The target was the HutD protein from Bacillota.

Target sequence: MITKAEIINQPYSGQYKEIIYDVSDSLNSQSWTWVKFEDGDFNEWCGEFRGFPRAVALSKKFNIVLVLTSDYLFQIDCQSGELTKYETQPQYQSLTVTPSGVFIIADHYHIEKIESTINDKKPLESPIQMDTINFSGWSNNRLSITCDEFLNWDNHVELELDGDTLEITMKDLA

Starting binder sequence: SVRITSMNDEVFVELAELIRTSSVEERKDILRQVLELSKKNGPEVVPYLFQLNQIFKAKVAALQ

Co-folded model of the target and the binder:
Amino acid sequence: MITKAEIINQPYSGQYKEIIYDVSDSLNSQSWTWVKFEDGDFNEWCGEFRGFPRAVALSKKFNIVLVLTSDYLFQIDCQSGELTKYETQPQYQSLTVTPSGVFIIADHYHIEKIESTINDKKPLESPIQMDTINFSGWSNNRLSITCDEFLNWDNHVELELDGDTLEITMKDLA
Amino acid sequence: SVRITSMNDEVFVELAELIRTSSVEERKDILRQVLELSKKNGPEVVPYLFQLNQIFKAKVAALQ
Repeated sequence: MITKAEIINQPYSGQYKEIIYDVSDSLNSQSWTWVKFEDGDFNEWCGEFRGFPRAVALSKKFNIVLVLTSDYLFQIDCQSGELTKYETQPQYQSLTVTPSGVFIIADHYHIEKIESTINDKKPLESPIQMDTINFSGWSNNRLSITCDEFLNWDNHVELELDGDTLEITMKDLA
Repeated sequence: SVRITSMNDEVFVELAELIRTSSVEERKDILRQVLELSKKNGPEVVPYLFQLNQIFKAKVAALQ
């Protein structure tokens, strides 16, 4: 069972067992994303995915790894290590997972959650209309988010997402 | 005023021209409508919204 996944630089020849998670109907990207996987017995291998690297996230709740590249969103089953779902996408920029195991994904304008399947994304409400969404990391079970107000690019806004409720609010600056 | 109910390459070309030639308030109205459409039609609309927004931003920068 996969217990860890991280984006790495291209490995040296023979450094890892390599698995190509290529998709038969894909447009050929000129770039690759390398993900190091580990299982519960500390075995390691490298997965290869089409597109420039953007993010990887593992949910222990749903036993899924999501791999986000410039070209695709891939869903890997942790138990089998197999690609179970994928979709072509140009728009998603950021992906993370809550400490409780819910995926959070964003393009420039919208934030969504993913639970057990990439086929069922749910939008999350924001207190403002957003532009240029970026995830800044987790602290104290809260995701820090930066964005601009839509049509108001000089208004740089900091938001927080609660890791349990998934509520998005203005960051408290006090 | 323009009503935007769908998005494709033909609509995009028309909206891009309107953004280049309209008042600031008309441009904002177009972009707000495309944002609302992107909530309903998500993945297929967002790339168009991004491009239209870049055209608007470039026009504002050129006036400074």

Every structure and outcome described here was computed, and none rests on a binding measurement.

## Trial 1

The binder mutations K28F, L35I and K39E gave a large predicted loss. In the starting design, all three positions faced the target from helix 2: Lys28 lay against Leu151, Leu35 against Tyr109, Gln129 and Phe150, and Lys39 against His110. The variant could not be placed reliably, so its contacts offered no explanation.

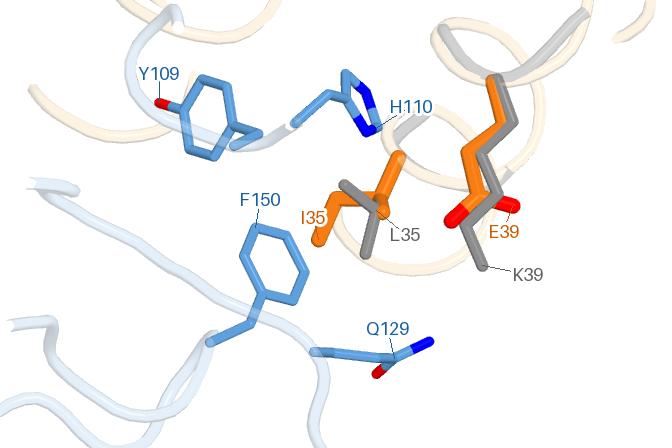
L35I and K39E are overlaid on the parent's pose near Tyr109, His110, Gln129 and Phe150, with old side chains gray, new ones orange and target residues blue. These views use one predicted model apiece and draw its polar contacts as dashes; the text counts only contacts that most of the models share.

## Trial 2

R3K, P47K, F50H and V60I were together predicted to strengthen binding, and this variant became the parent. On helix 3, His50 kept phenylalanine's contact with target His108, while its polar ring also met and hydrogen-bonded to Tyr109. Lys47 reached target Gln91, where proline had only grazed Pro90, and the larger Ile60 reached Trp153. Loop position 3 stayed off the interface, and binder Val46 lost contact with Tyr109. The added helix 3 contacts probably contributed, though no mutation was isolated.

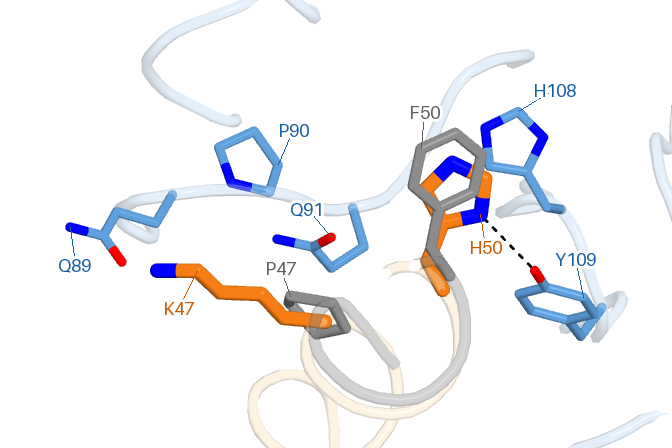
F50H and P47K are shown with target Pro90, Gln91, His108 and Tyr109.

## Trial 3

With K28R, N53D and K57E, the design scored far below the parent. Asp53 kept asparagine's hydrogen bond to target Tyr109 but lost the one to Asp131, placing like charges close together. Glu57 gave up lysine's salt bridge to the same aspartate. Repulsion there plausibly outweighed a new hydrogen bond from Arg28 to the target's Leu151 backbone.

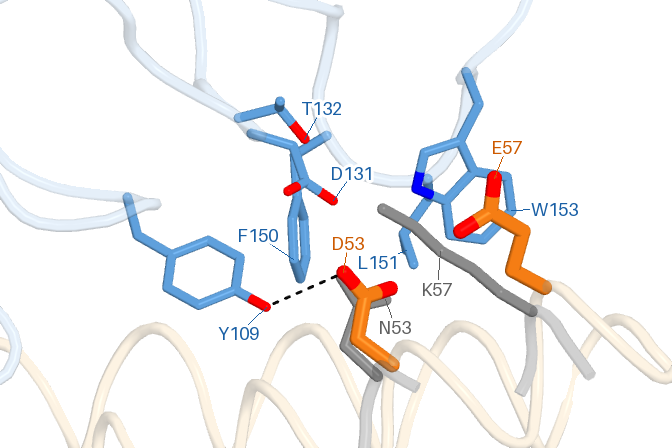
N53D and K57E appear beside target Tyr109, Asp131 and Trp153.

## Trial 4

The variant carrying R32H, P43V, H50A and K57Q was expected to be a much weaker binder. His32 added contact with target Phe150, and Val43 settled against Gln91. However, Ala50 was too short to hold target His108 or hydrogen-bond to Tyr109, and neutral Gln57 could not form the Asp131 salt bridge. These missing polar interactions may explain the loss.

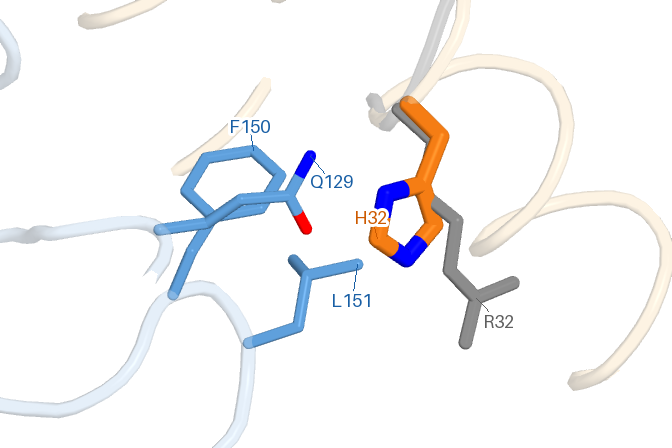
R32H is drawn with target Gln129, Phe150 and Leu151.

## Trial 5

K28L, R32L and I60T left the ranking essentially unchanged, and the parent was kept. Both leucines lay against target Leu151, as the basic side chains had, and Leu32 also reached Phe150. Thr60 still touched Trp153. These contacts apparently required neither positive charge at 28 and 32 nor isoleucine at 60.

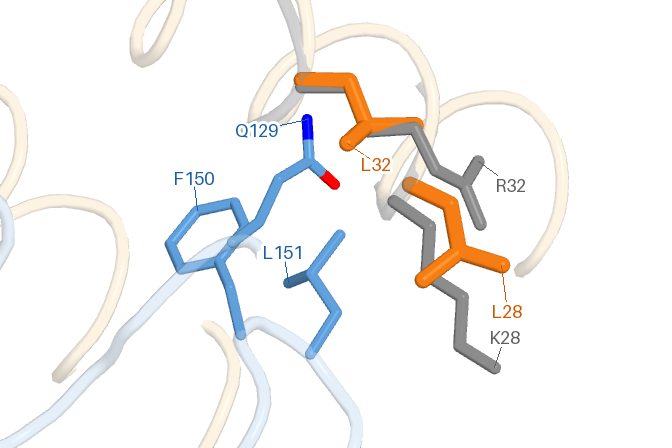
R32L and K28L are shown near target Phe150 and Leu151.

## Trial 6

Combining L31A, R32Q, L35R and N53E was predicted to weaken binding greatly. No dependable binding mode emerged, leaving the cause uncertain. Judging from the parent, the mutations shortened Leu31 where it covered target Phe150 and Leu151, put a charge in place of Leu35 beside Tyr109 and Phe150, and brought an acid toward Asp131.

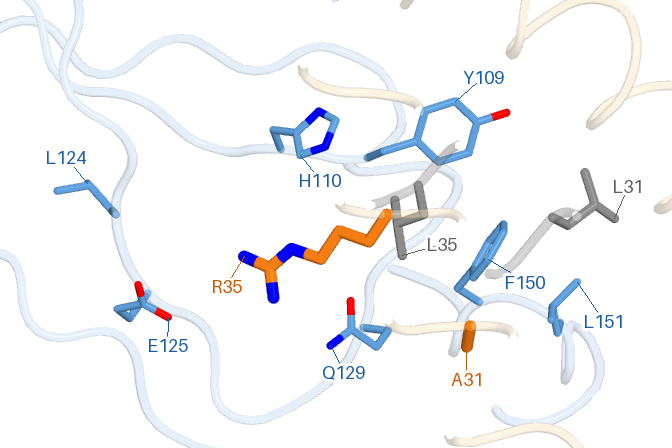
L35R and L31A appear with target Tyr109, Gln129, Phe150 and Leu151.

## Trial 7

R27A, N41E and P43S ranked higher than the parent and were carried forward. Positions 27 and 41 on helix 2 made no lasting target contact before or after, and Ser43 on helix 3 only brushed target Glu87, Gln91 and Tyr92. The new contacts arose elsewhere: binder Leu35 met His110, Lys39 formed a salt bridge with Glu125, and Asn53 rested against Tyr109. The predicted gain may therefore have come indirectly, from a small shift in how the helices sat.

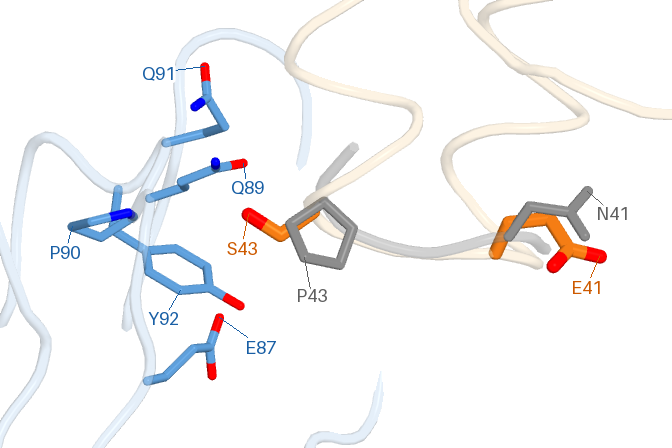
P43S and N41E are drawn with target Glu87, Gln91 and Tyr92.

## Trial 8

A predicted loss followed E36D, K39E and L49E. The shorter Asp36 lost glutamate's hydrogen bond to target Gln129, and Glu39 lost both the Glu125 salt bridge and contact with Pro123. Glu49 stayed against Tyr109 but left Phe150, a nonpolar surface likely better suited to leucine. Binder Asn53 also lost its bond to Asp131.

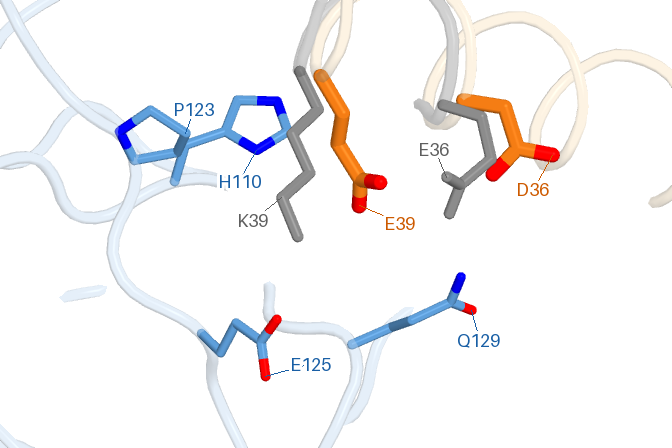
K39E and E36D are shown beside target His110, Pro123, Glu125 and Gln129.

## Trial 9

The set K39R, K47M, L49I and H50Y scored below the parent. Arg39 preserved lysine's contacts and added a hydrogen bond to the target's Leu124 backbone, while Ile49 kept leucine's partners. Met47 and Tyr50, however, only skimmed target Gln91 and Tyr109, respectively. Binder Asn53 also lost its hold on Tyr109, and Lys57 its salt bridge, suggesting that helix 3 fitted less well.

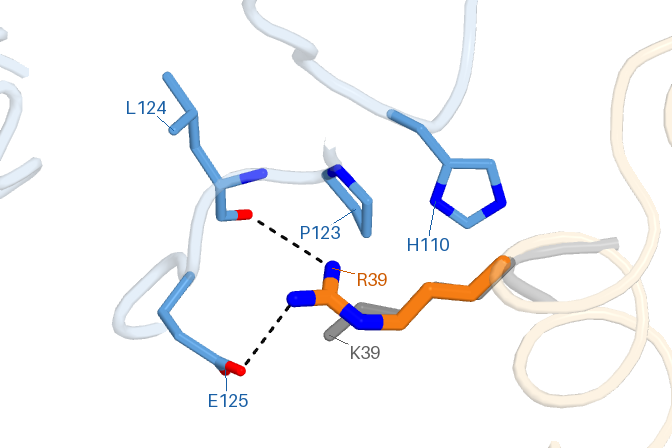
K39R appears with target His110, Pro123, Leu124 and Glu125.

## Trial 10

K28R, L31Y and V46I ranked far lower than the parent. Each added an interaction with the target: Arg28 hydrogen-bonded to the Leu151 backbone, Tyr31 bonded to Asp131 and touched Trp153, and Ile46 reached His110. Meanwhile, binder Leu35 left His110, Leu49 left Phe150, and the Lys39 salt bridge broke. The bulkier side chains may have displaced their neighbors.

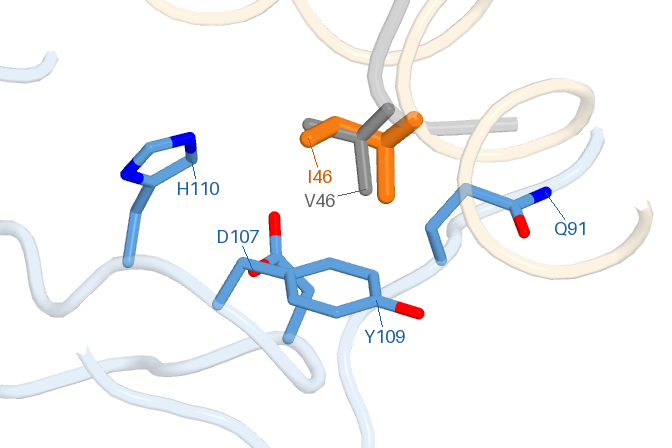
V46I is drawn among target Gln91, Asp107, Tyr109 and His110.

## Trial 11

Introducing K28I, K39N, V46H and L49W produced a large predicted loss. The variant's position on the target was too uncertain to assign contacts. Histidine and tryptophan may have been too large for the spaces that binder Val46 and Leu49 had filled beside target Tyr109, and Asn39 lacked the charge to pair with Glu125.

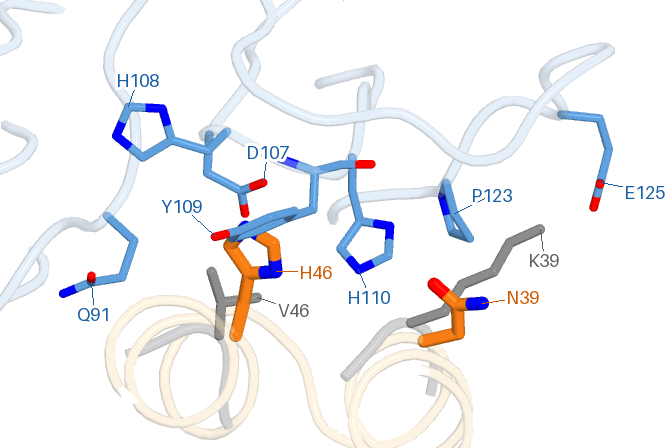
K39N and V46H are overlaid on the parent's pose near target Asp107, Tyr109, His110 and Glu125.

## Trial 12

A27S, S43R and K47G scored about level with the parent, which was retained. Ser27 remained off the interface, Arg43 gained a hydrogen bond to the target's Thr88 backbone, and Gly47 gave up most of lysine's contact with Gln91. Binder Lys39 also lost its salt bridge. These changes were either minor or offset one another.

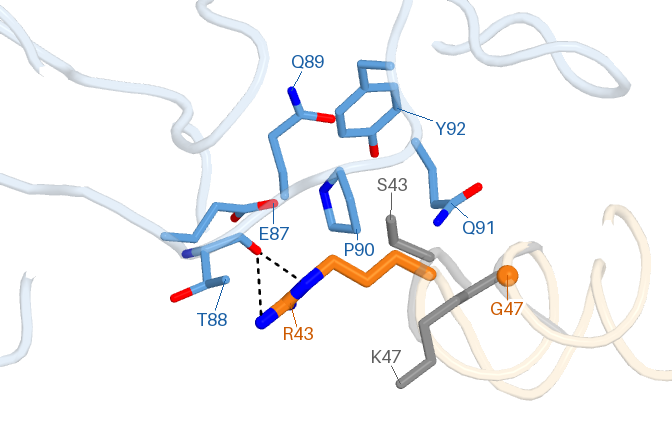
S43R and K47G are shown with target Glu87, Thr88 and Gln91.

## Trial 13

K28E, R32Q and L35A made little predicted difference and were not adopted. Glu28 still lay against target Leu151, while Gln32 traded that contact for a hydrogen bond to Gln129. Ala35 kept only Phe150 among leucine's partners. Binder Leu31 left Phe150, and Lys39 left His110 and Glu125. The contacts did not explain why so much could be lost at so little cost.

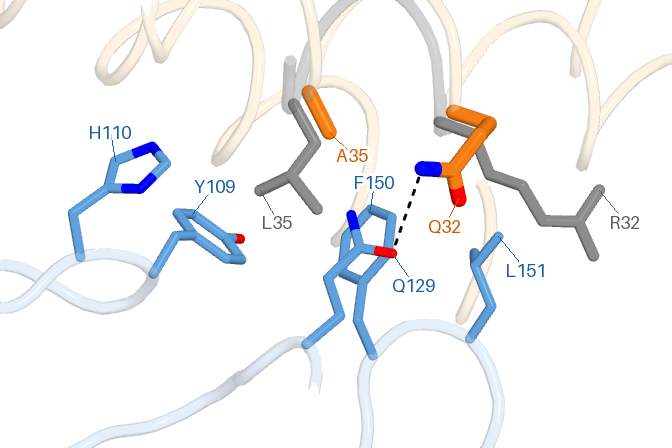
L35A and R32Q appear near target Tyr109, Gln129, Phe150 and Leu151.

## Trial 14

With R32Y, K39S and V46P, the design was expected to be a weaker binder. Tyr32 spread beyond target Leu151 to Gln129 and Phe150, but the short Ser39 lost Pro123 and Glu125 and scarcely reached His110. Pro46 kept Gln91 while losing valine's contacts with Asp107 and Tyr109. Proline may also have distorted helix 3.

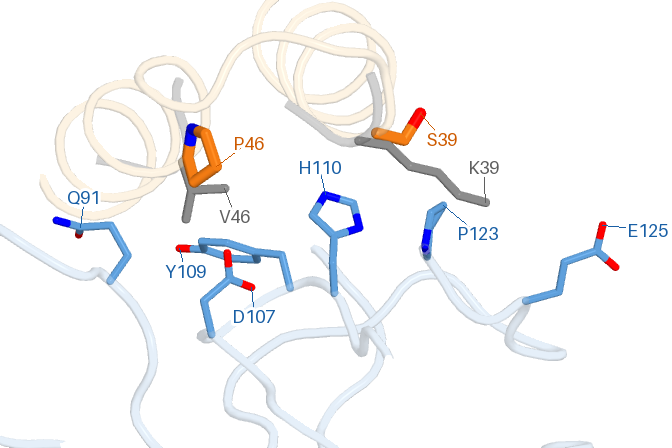
V46P and K39S are drawn with target Gln91, Asp107, Tyr109, His110 and Glu125.

## Trial 15

L31I, L35I, E44D and L49I were predicted to weaken binding sharply. Position 44 stayed clear of the target, but each isoleucine reached less of it than leucine had: Ile31 lost Leu151, Ile35 lost His110 and Gln129, and Ile49 lost Phe150. Isoleucine branches closer to the backbone, so shape appeared to matter even with hydrophobicity preserved.

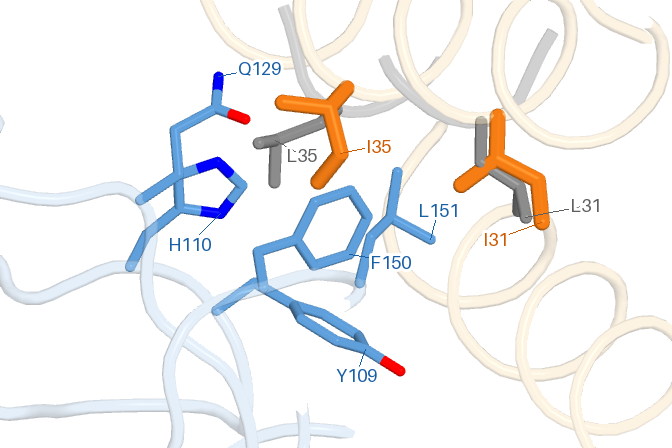
L35I and L31I are shown beside target Tyr109, His110, Phe150 and Leu151.

## Trial 16

The combination K47G, H50L, N53E and K57R ranked lower than the parent. Gly47 hardly met target Gln91, and Leu50 kept histidine's nonpolar contacts without its hydrogen bond to Tyr109. Glu53 still bonded to Tyr109 but set a negative charge near Asp131, with which Arg57 formed no salt bridge. As in trial 3, charge repulsion was a plausible contributor.

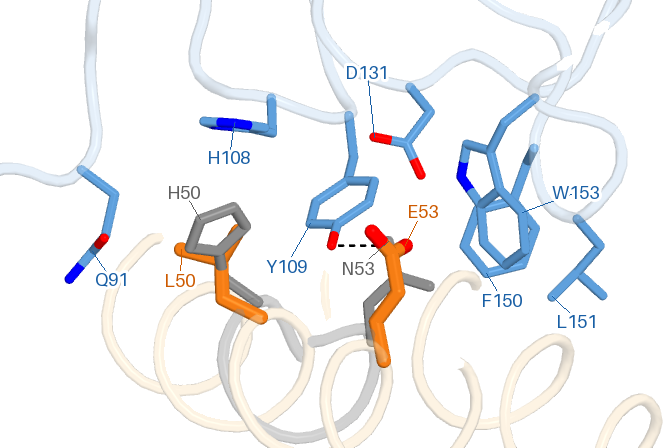
N53E and H50L appear with target His108, Tyr109, Asp131 and Trp153.

## Trial 17

L31I, R32L, S43R and L49F scored far below the parent. Arg43 formed salt bridges with target Asp107 and Glu112 and a hydrogen bond to Tyr92, and Leu32 added Phe150. Phe49 kept leucine's partners, but Ile31 again lost Leu151, and binder Leu35 left Tyr109 and His110. Because R32L and S43R had each appeared in neutral variants, the mutations at 31 and 49 were the likelier causes.

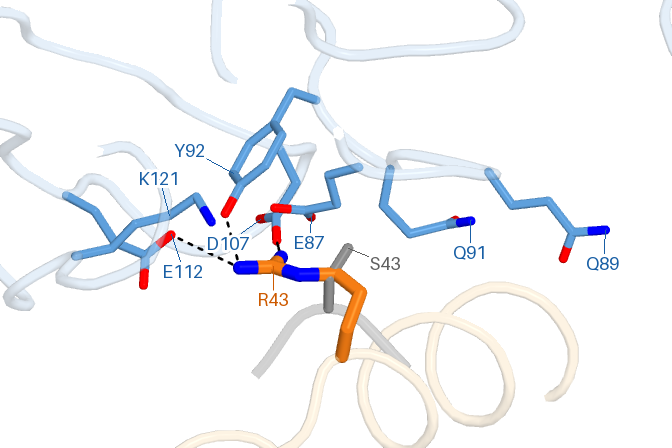
S43R is drawn with target Tyr92, Asp107 and Glu112.

## Trial 18

L31E, S38N, K39Q and K57R led to a large predicted loss. Asn38 preserved serine's hydrogen bond to target His110, and Arg57 kept the Asp131 salt bridge. Gln39 lost Pro123 and Glu125, while Glu31 placed a charge against the nonpolar Phe150 and Leu151. The cost of shielding that charge from water may have been substantial.

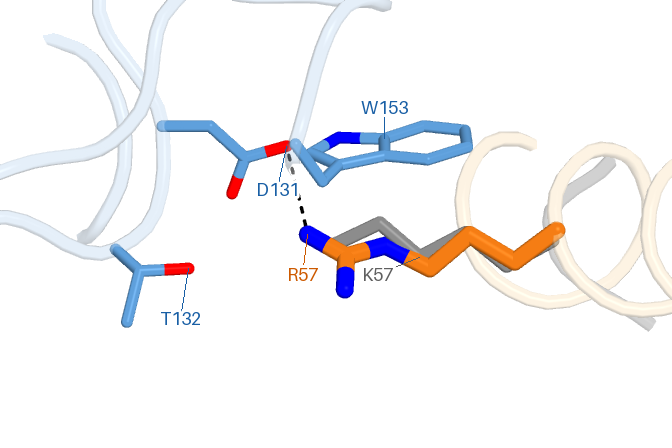
K57R is shown beside target Asp131, Thr132 and Trp153.

## Final design

The best design came from trial 7 and carried R3K, R27A, N41E, P43S, P47K, F50H and V60I. It ranked far higher than the starting design, and its interface was predicted with confidence.

Final binder sequence: SVKITSMNDEVFVELAELIRTSSVEEAKDILRQVLELSKKEGSEVVKYLHQLNQIFKAKIAALQ

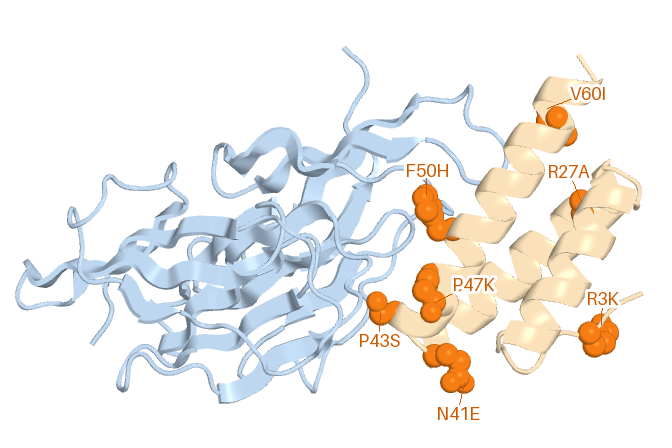
The whole final complex is shown with the target pale blue, the binder pale orange and side chains that differ from the start as orange spheres.

## What the predictions favored

Because mutations were always combined, these preferences were inferred from patterns across trials. The predictions favored a closely fitted nonpolar center, with binder Leu31 on target Phe150 and Leu151, Leu49 on Tyr109 and Phe150, and Val46 beside Gln91, Asp107 and Tyr109. Every variant altering one of these binder residues ranked lower. Binder Phe56, against Leu151 and Trp153, was never varied.

Around this center, the predictions favored polar side chains matched to the target: His50 bonded to Tyr109, neutral Asn53 bonded to Tyr109 and Asp131, and Lys57 paired with Asp131. On helix 2, Glu36 bonded to target Gln129, Ser38 bonded to His110, and Lys39 lay along His110 and Pro123, although its Glu125 salt bridge could be lost without a net penalty. Binder positions 28, 32, 43, 47 and 60 tolerated some substitutions, and position 35 accepted alanine in one combination.

The changes to avoid were acids at binder positions 39, 53 and 57, near the target's own acids, and charged, bulkier or differently branched replacements for Leu31 and Leu49. Added contacts gave no predicted gain in variants that also disturbed the nonpolar center.